# Fitting a minibinder to a loop between a helix and a strand

How do you get a grip on a site made largely of loop? This one mixed greasy methionines and aromatic rings with charged side chains and exposed backbone. A binder had to cover the nonpolar surface without leaving polar groups stripped of water and short of partners.

Our target was a protein from Pseudomonadota, or possibly one domain of it, annotated as RNA signal recognition particle 4.5S RNA. Every structure and binding effect here came from computation alone, with nothing measured.

The target sequence: MSDVTISETPTTYVDGFVCPVKAENRDAYLKSAQVTATLFKELGALAVVENWGDDVPEGKLTSLPMAVKLEAGEVVVFSWVVWPSKEVRNTAWEKAQADPRMAEMDMPFDGKRLIYGGFQTIFTA

The starting minibinder, 85 residues long: MVIEIPKKLMSFLIEDPEFRELLKSKFEVSDLPDGGLRVRLRSKKEEDKMEETIKEFFEKNGYTESGFELVRVKLKALFKKYRNQ

Co-folded model of the target and the binder:
């Protein structure tokens, strides 16, 4: 009975990213993202998802384009990394600081306008 | 130690003339052929000073804290790379 009453409350933790990328740099972005994804999977990530903006409203009061001050010729990229826990996520970022791939990999996007944060998963379906 | 920052590692920052002048004013810096920078860092204190200098540059220009944190992660990886040589 106690084993079957294990909470269905998720323990996963998510890093979410919104980033402006010049449309011409899509291939360079994908290459960089694949290297980063490989590293994060090695460090315990359950999933890495990279999404290229397609049908993203411009907004008036707020929007994803407004949040990153999107410029002409750029696309919003909305990405996330799913971790099994906050502890795994924090350890992973510490280890990433020592990994040579972080020292060698390009940033084919405007890092000045990158936004991201950590999110505790509160529900999945 | 002497680190070399390839231009492509963080080109949006390395290519910025204001940033280049700031770094040259605070550290022993020379140019790399590719447009990157070579920086001499004599101690952990100078590593910390470099991170703080970049952080202050981001704050002064209204750049995102998230962008700085990613730069910081890459910079620490770079320090580790050259410390282990």
């Amino acid at each position: 009975m106690s084993d079957v009453t294990i909470s269905e409350t998720p323990t996963t933790y998510v890093d979410g990213f919104v980033c402006p990328v010049k449309a011409e740099n899509r291939d360079a972005y994908l290459k960089s993202a694949q290297v980063t994804a490989t590293l994060f999977k090695e460090l315990g990530a359950l999933a890495v998802v990279e999404n290229w903006g397609d049908d993203v409203p411009e907004g008036k009061l707020t929007s994803l384009p407004m949040a990153v001050k999107l410029e002409a010729g750029e696309v919003v990229v909305f990405s996330w990394v799913v971790w099994p826990s906050k502890e795994v996520r924090n350890t992973a970022w510490e280890k990433a600081q020592a990994d040579p791939r972080m020292a060698e990999m390009d940033m084919p996007f405007d890092g000045k306008r990158l936004i991201y944060g950590g999110f505790q998963t509160i529900f999945t379906a | 130690m002497v680190i070399e920052i390839p231009k492509k590692l963080m080109s949006f920052l390395i290519e910025d003339p204001e940033f280049r002048e700031l770094l040259k004013s605070k550290f022993e810096v020379s140019d790399l052929p590719d447009g990157g920078l070579r920086v001499r860092l004599r101690s952990k204190k100078e590593e910390d000073k470099m991170e703080e200098t970049i952080k202050e540059f981001f704050e002064k220009n209204g750049y995102t804290e998230s962008g700085f944190e990613l730069v910081r992660v890459k910079l620490k990886a770079l320090f580790k790379k050259y410390r282990n040589q």

In the starting model, the binder's fourth helix lay across the site, which spanned target W93 to Y116, while its first helix and nearby loops supplied further contacts. We will compare each variant with its parent, the best design up to that point. Replacements always refer to the binder.

## 1. F12T

We begin in the first helix, where F12 rested against target M107, G111 and K112. For the F12T variant, predicted affinity fell relative to the parent, which was kept. The binder could no longer be placed reliably, so we can only infer that threonine was too small to stand in for the ring.

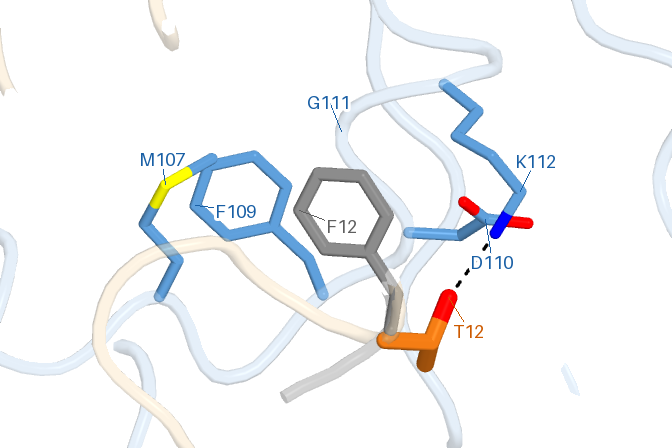
F12T beside target M107, G111 and K112, with the old side chain gray, the new one orange and target residues blue. In every panel, a dashed line is a polar contact in that particular model; the text follows the consensus of the predictions, so the two can differ.

## 2. K81Y

K81, on the fourth helix, only grazed target A103 and E104. No real effect on affinity was predicted for K81Y, and the parent stayed. The tyrosine found no lasting contact, which suggests that little was lost and nothing gained at this edge.

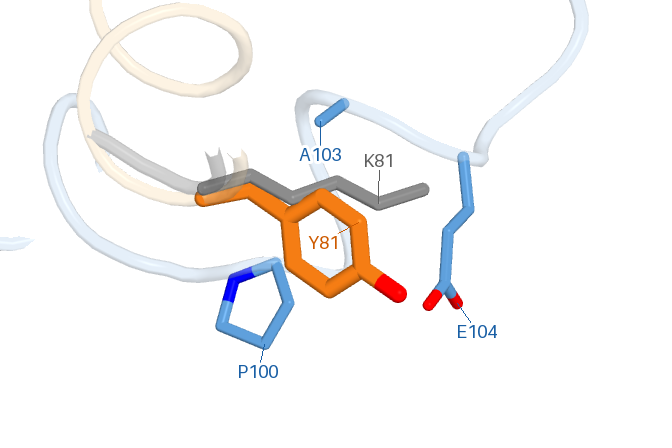
K81Y with target P100, A103 and E104.

## 3. R72S+A77T

Both positions lay on the fourth helix. R72 had no settled target contact, whereas A77 nestled against target Q97, M102 and A103 and shared a backbone hydrogen bond with Q97. Carrying R72S+A77T, the binder was predicted to be weaker than the parent, and the pair was dropped.

No dependable binding geometry emerged. Branched threonine may have crowded a space suited to alanine, but the two replacements were never separated.

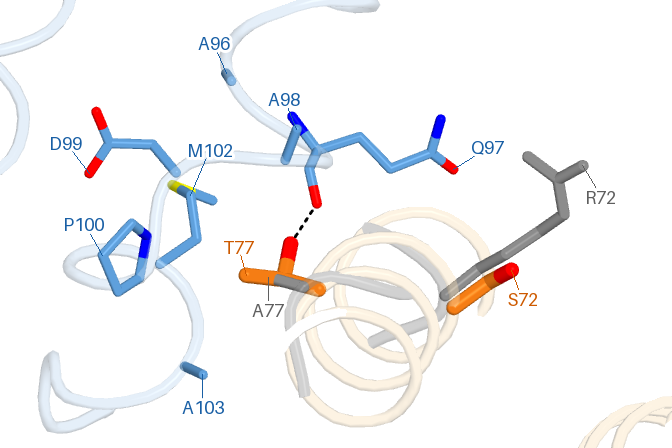
R72S+A77T with target residues including Q97, M102 and A103.

## 4. L9S+G67A

The binder's loop residue L9 leaned on target A103 and E104, while G67, in its fourth helix, brushed target G111 and L114. The computed effect of L9S+G67A on binding was roughly null, so the parent stood.

Serine made only glancing contacts, and alanine met target K112. Binder T64 lost its hydrogen bonds to that lysine's backbone, while binder K81 gained a salt bridge to target E104. Perhaps the gains and losses cancelled.

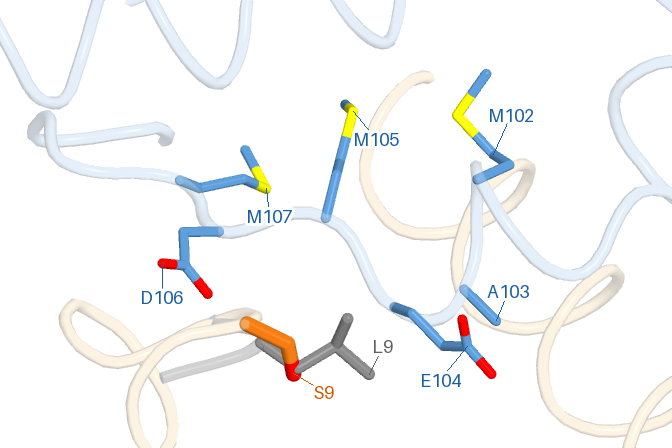
L9S alongside target residues M102 through M107.

## 5. K7A+L78I

K7 sat in a binder loop with no regular target partner, and L78, on the fourth helix, touched target A103. Predicted binding strength for K7A+L78I was higher than for the parent, and this variant became the new parent.

A7 stayed clear of the target, and I78 still touched A103. The gains were elsewhere: binder L9 formed a backbone hydrogen bond with target M107, binder M10 settled against that same methionine, and binder K81 paired with target E104. The binder may have reseated itself, though we cannot credit either replacement alone.

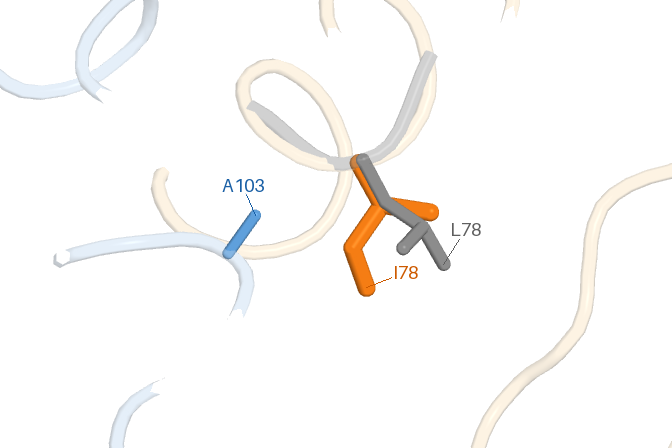
L78I next to target A103.

## 6. I78K

Now a charged side chain took the place of that isoleucine against target A103. The modelled interaction between the target and the I78K variant suffered, so I78 was retained.

Lysine kept the contact and even formed a salt bridge with target E104, but binder M10 left target M107. An exposed ion pair often barely repays the cost of shedding water, and here it probably did not make up for poorer nonpolar packing.

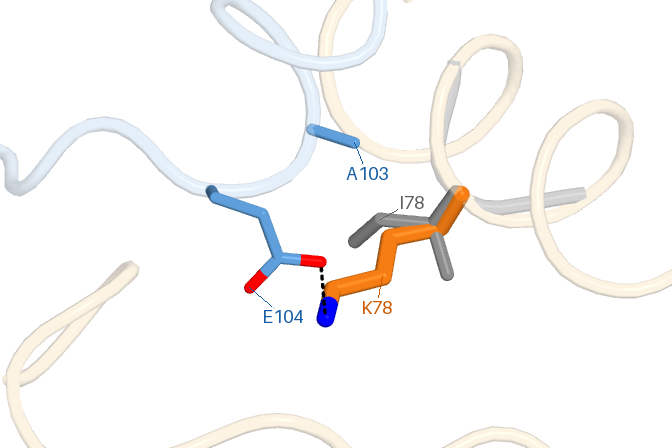
I78K with target A103 and E104.

## 7. F12D+S66T

In this parent, F12 covered target M107, D110, G111 and K112. S66, on the fourth helix, touched target I115 and Y116 and hydrogen-bonded to the latter's backbone. For F12D+S66T, predicted affinity fell steeply, and the parent was kept.

The complex had no trustworthy arrangement. Aspartate would remove the ring and bring negative charge near target D110, while threonine might crowd the target's strand. Either could have contributed.

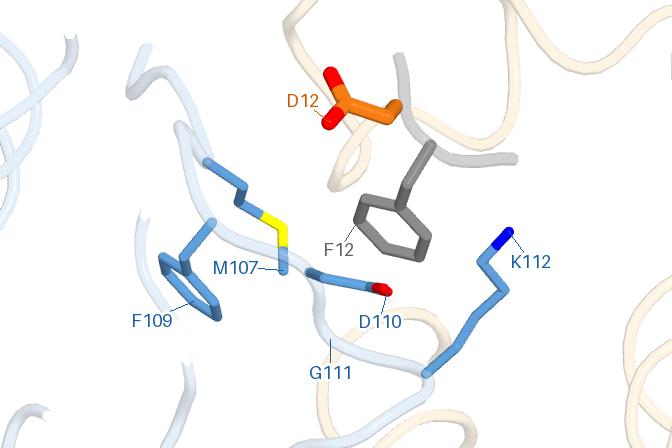
F12D with target M107 and F109 through K112.

## 8. I14L

I14 belonged to the first helix and made no persistent target contact. Essentially no effect on affinity was computed for I14L, and it was not adopted. Leucine also stayed off the interface. Binder L9 and M10 lost their contacts with target M107, hinting that these were dispensable.

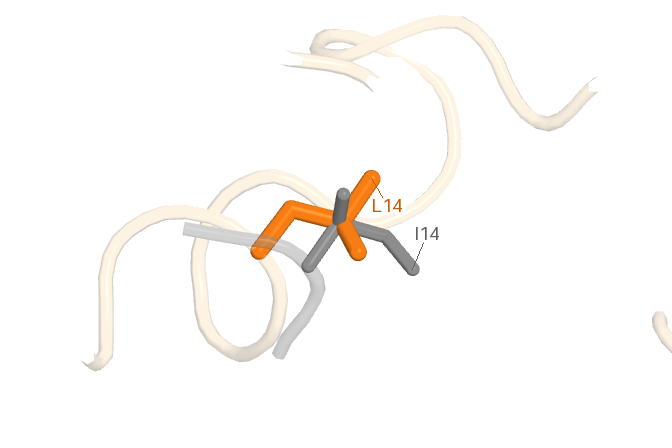
I14L, with no target residue near enough to be drawn.

## 9. S66L

Here leucine replaced the serine that lay against target I115 and Y116 and bonded to the Y116 backbone. Carrying S66L, the binder was predicted to be far weaker than the parent, which remained in place.

Leucine reached target F17, W93, L114 and Y116, but the hydrogen bond vanished, as did one from binder T64 to the backbone of target K112. The new greasy contacts apparently could not compensate for disturbing a close polar fit.

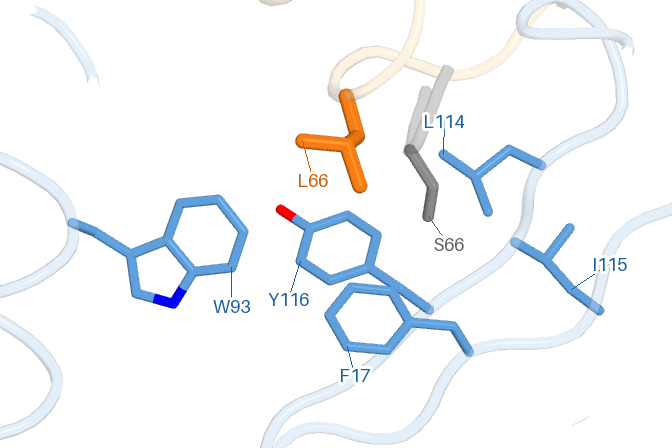
S66L among target F17, W93, L114, I115 and Y116.

## 10. K74I

From the fourth helix, K74 hydrogen-bonded to the backbone of target M102 and M105 and lay against M102 and M107. The predicted effect of K74I on binding was strongly unfavorable, and lysine stayed.

The model gave no reliable placement. Isoleucine has neither lysine's reach nor its ammonium group, so it would presumably leave the target loop's carbonyls without a donor.

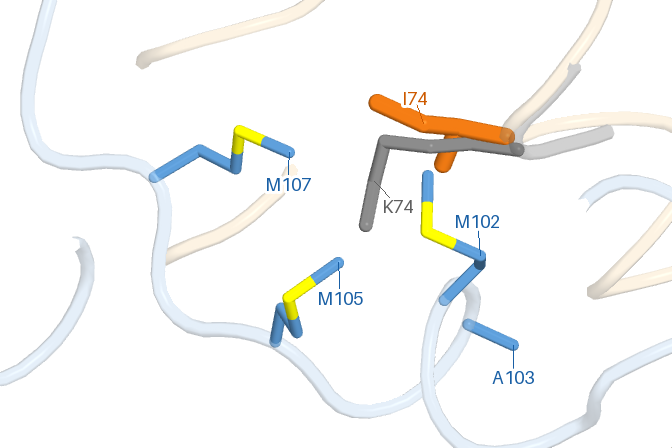
K74I with target M102, A103, M105 and M107.

## 11. E69Q

E69, also on the fourth helix, just skimmed target Y116. Computed binding strength for E69Q seemed level with the parent, which was retained. Glutamine made the same faint contact, so the charge here probably mattered little.

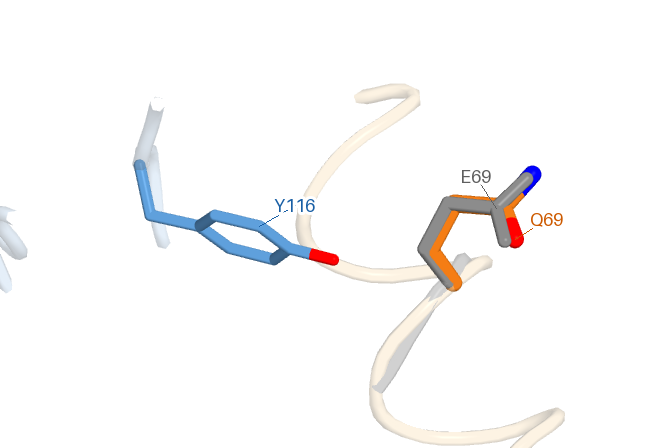
E69Q beside target Y116.

## 12. P6K

P6 lay in the loop before the binder's first helix, without a stable target contact. The modelled interaction benefited from P6K, and this variant took over as parent.

The lysine did not engage the target either. However, the backbone hydrogen bond to target M107 passed from binder L9 to K8, and binder S66 gained contact with target L114, while some packing against target M102 and M107 was lost. Removing proline's constraint may have let the loop align more comfortably.

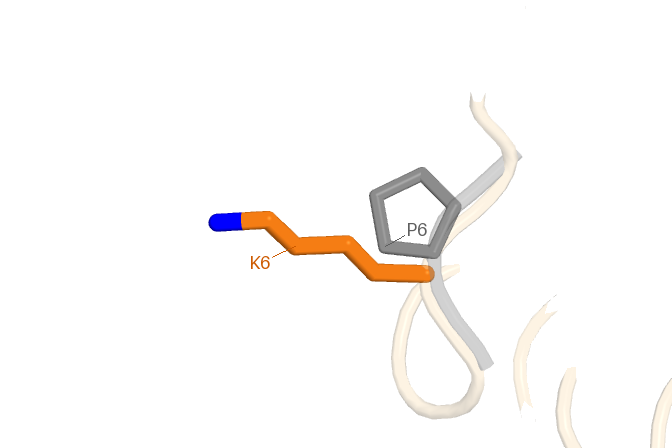
P6K, with no target residue within drawing distance.

## 13. K74R

This replacement kept the positive charge of K74, which bonded to the backbone of target M102 and M105 and rested on M107. For K74R, predicted affinity fell, and the parent was unchanged.

Arginine preserved the hydrogen bonds, but lay against target M102 and M105 instead of M107. Binder S66 and V73 lost contact with target L114 and M102, respectively. Together with K74I, this suggests that the site needed both a donor and lysine's slender shape.

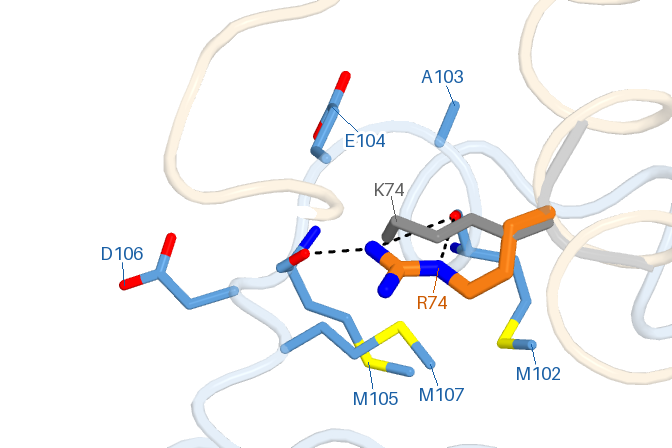
K74R against target residues M102 through M107.

## 14. G67S

G67, with no side chain, lightly touched target G111 and L114. The predicted effect of G67S on affinity was severely detrimental, so glycine was kept.

Serine pressed against target K112, and binder T64 lost its hydrogen bonds to that residue, although binder L70 gained contact with target W93 and Y116. Crowding is plausible, but recall that L9S+G67A broke the same bonds at no evident cost. The contacts therefore do not fully explain this loss.

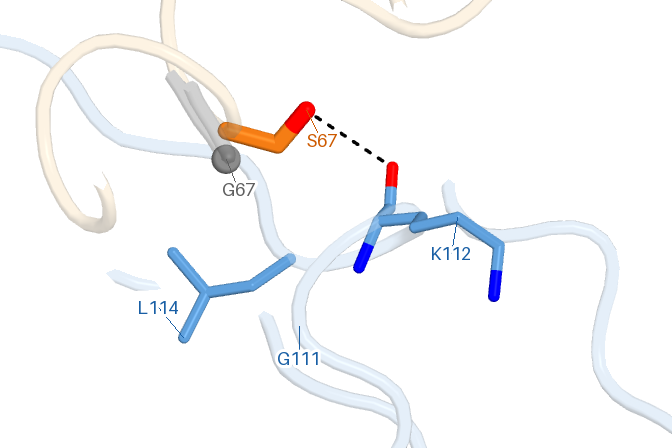
G67S with target G111, K112 and L114.

## 15. F12Q

We return to the ring lying across target M107, D110, G111 and K112. Carrying F12Q, the binder was expected to be much weaker than the parent, and the replacement was discarded.

Glutamine touched only target F109 and D110. Binder S11 and F58 picked up contacts with target M107 and K112, respectively, but these apparently could not substitute for a broad aromatic face.

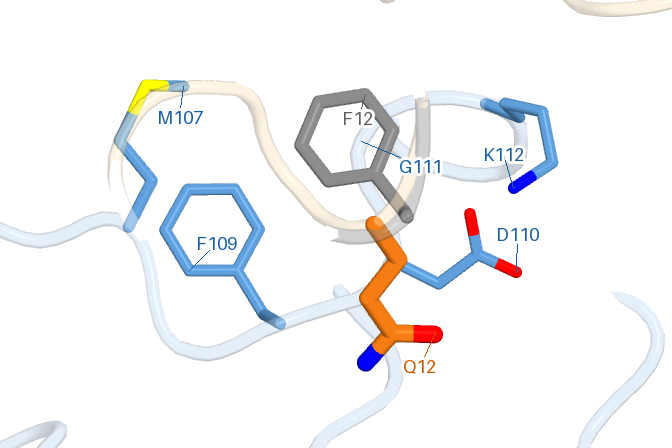
F12Q near target M107, F109, D110, G111 and K112.

## 16. L9Q

By now, the binder's loop residue L9 rested only against target E104. The computed effect of L9Q on binding was favorable, making this variant the parent.

Glutamine kept that contact and added hydrogen bonds to the backbone of target A103 and E104. Binder K74 also gained a bond to the A103 backbone. A long, neutral donor probably suited these exposed carbonyls, which leucine could not satisfy and the earlier serine may have been too short to reach.

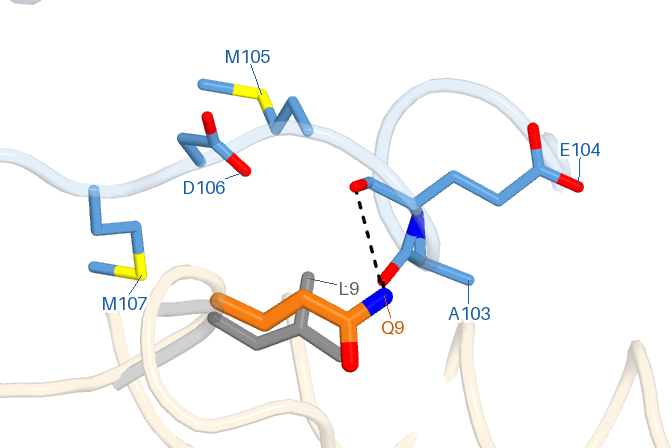
L9Q alongside target residues A103 through M107.

## 17. Q9K+F12T

This variant replaced both the glutamine bonded to target A103 and E104 and the ring covering target M107 and D110 through K112. Predicted binding strength for Q9K+F12T was far lower than for the parent, and neither replacement was carried forward.

K9 kept the backbone bond to target E104, lost the one to A103 and formed a salt bridge with D106. T12 offered only a hydrogen bond to target D110. Since F12T alone had been unfavorable, the missing ring was a likely cause, though Q9K may have contributed.

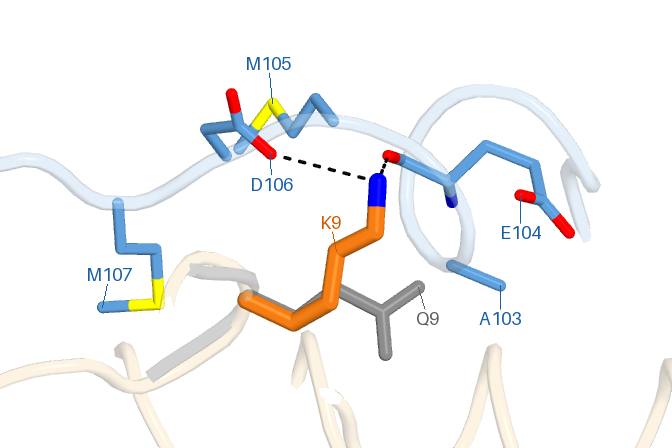
Q9K with target residues including A103, E104 and D106.

## 18. F12I

What about a branched hydrocarbon in place of the ring on target M107, D110, G111 and K112? The modelled interaction suffered greatly with F12I, and the parent stood.

Isoleucine touched target D110 and K112 but missed M107 and G111. Binder S11 gained contact with target M107 and hydrogen bonds to the nearby backbone, while binder Q9 lost its packing against target E104. Hydrophobicity alone seemed insufficient, so the ring's size and flatness probably mattered.

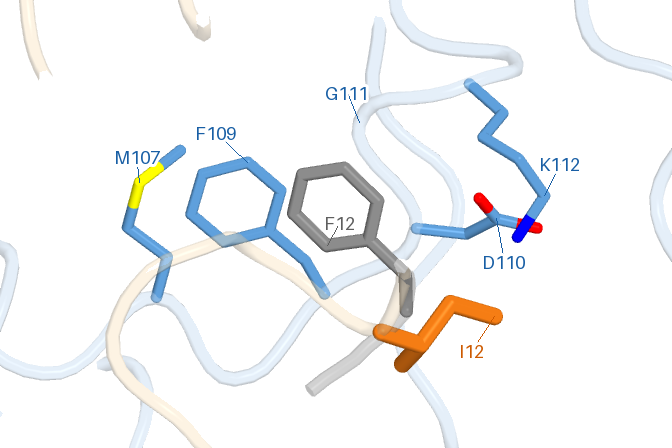
F12I beside target M107, D110, G111 and K112.

## What this target wants from a binder

The best design overall carried P6K+K7A+L9Q+L78I. It was predicted to bind far better than the starting design, and its interface was modelled with confidence.

Its sequence: MVIEIKAKQMSFLIEDPEFRELLKSKFEVSDLPDGGLRVRLRSKKEEDKMEETIKEFFEKNGYTESGFELVRVKLKAIFKKYRNQ

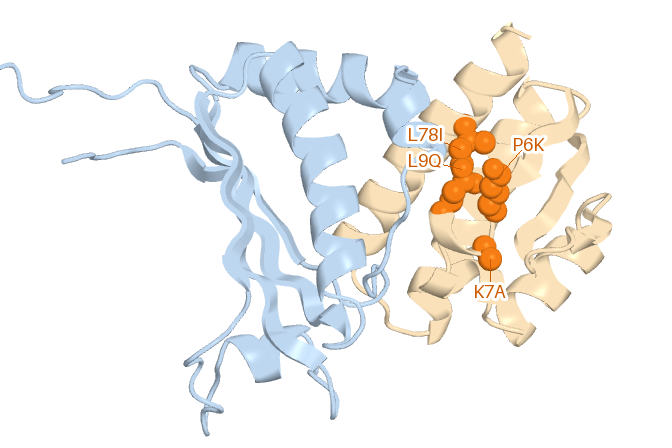
The whole final complex, with the target pale blue, the binder pale orange and side chains that differ from the start as orange spheres.

So what should you take away? The predictions favored a binder that satisfied the target's exposed backbone. That meant lysine at binder position 74 for target M102, A103 and M105, glutamine at 9 for target A103 and E104, and a small serine at 66 for target Y116. Binder T64 bonded to the backbone of target K112 and L114, with glycine at binder position 67 apparently leaving it room.

For nonpolar contact, they favored phenylalanine at binder position 12, spread over target M107 and the neighboring loop. Binder L70, V73, A77 and I78 completed that face, although L70 and V73, like T64, were never varied. Away from direct contact, lysine was preferred to proline at binder position 6.

The predictions argued against giving up the ring at 12, putting leucine at 66 or serine at 67, exchanging lysine 74 even for arginine, and placing lysine at 78. A new salt bridge or extra greasy contact was no guarantee of better predicted binding when the existing fit was disturbed.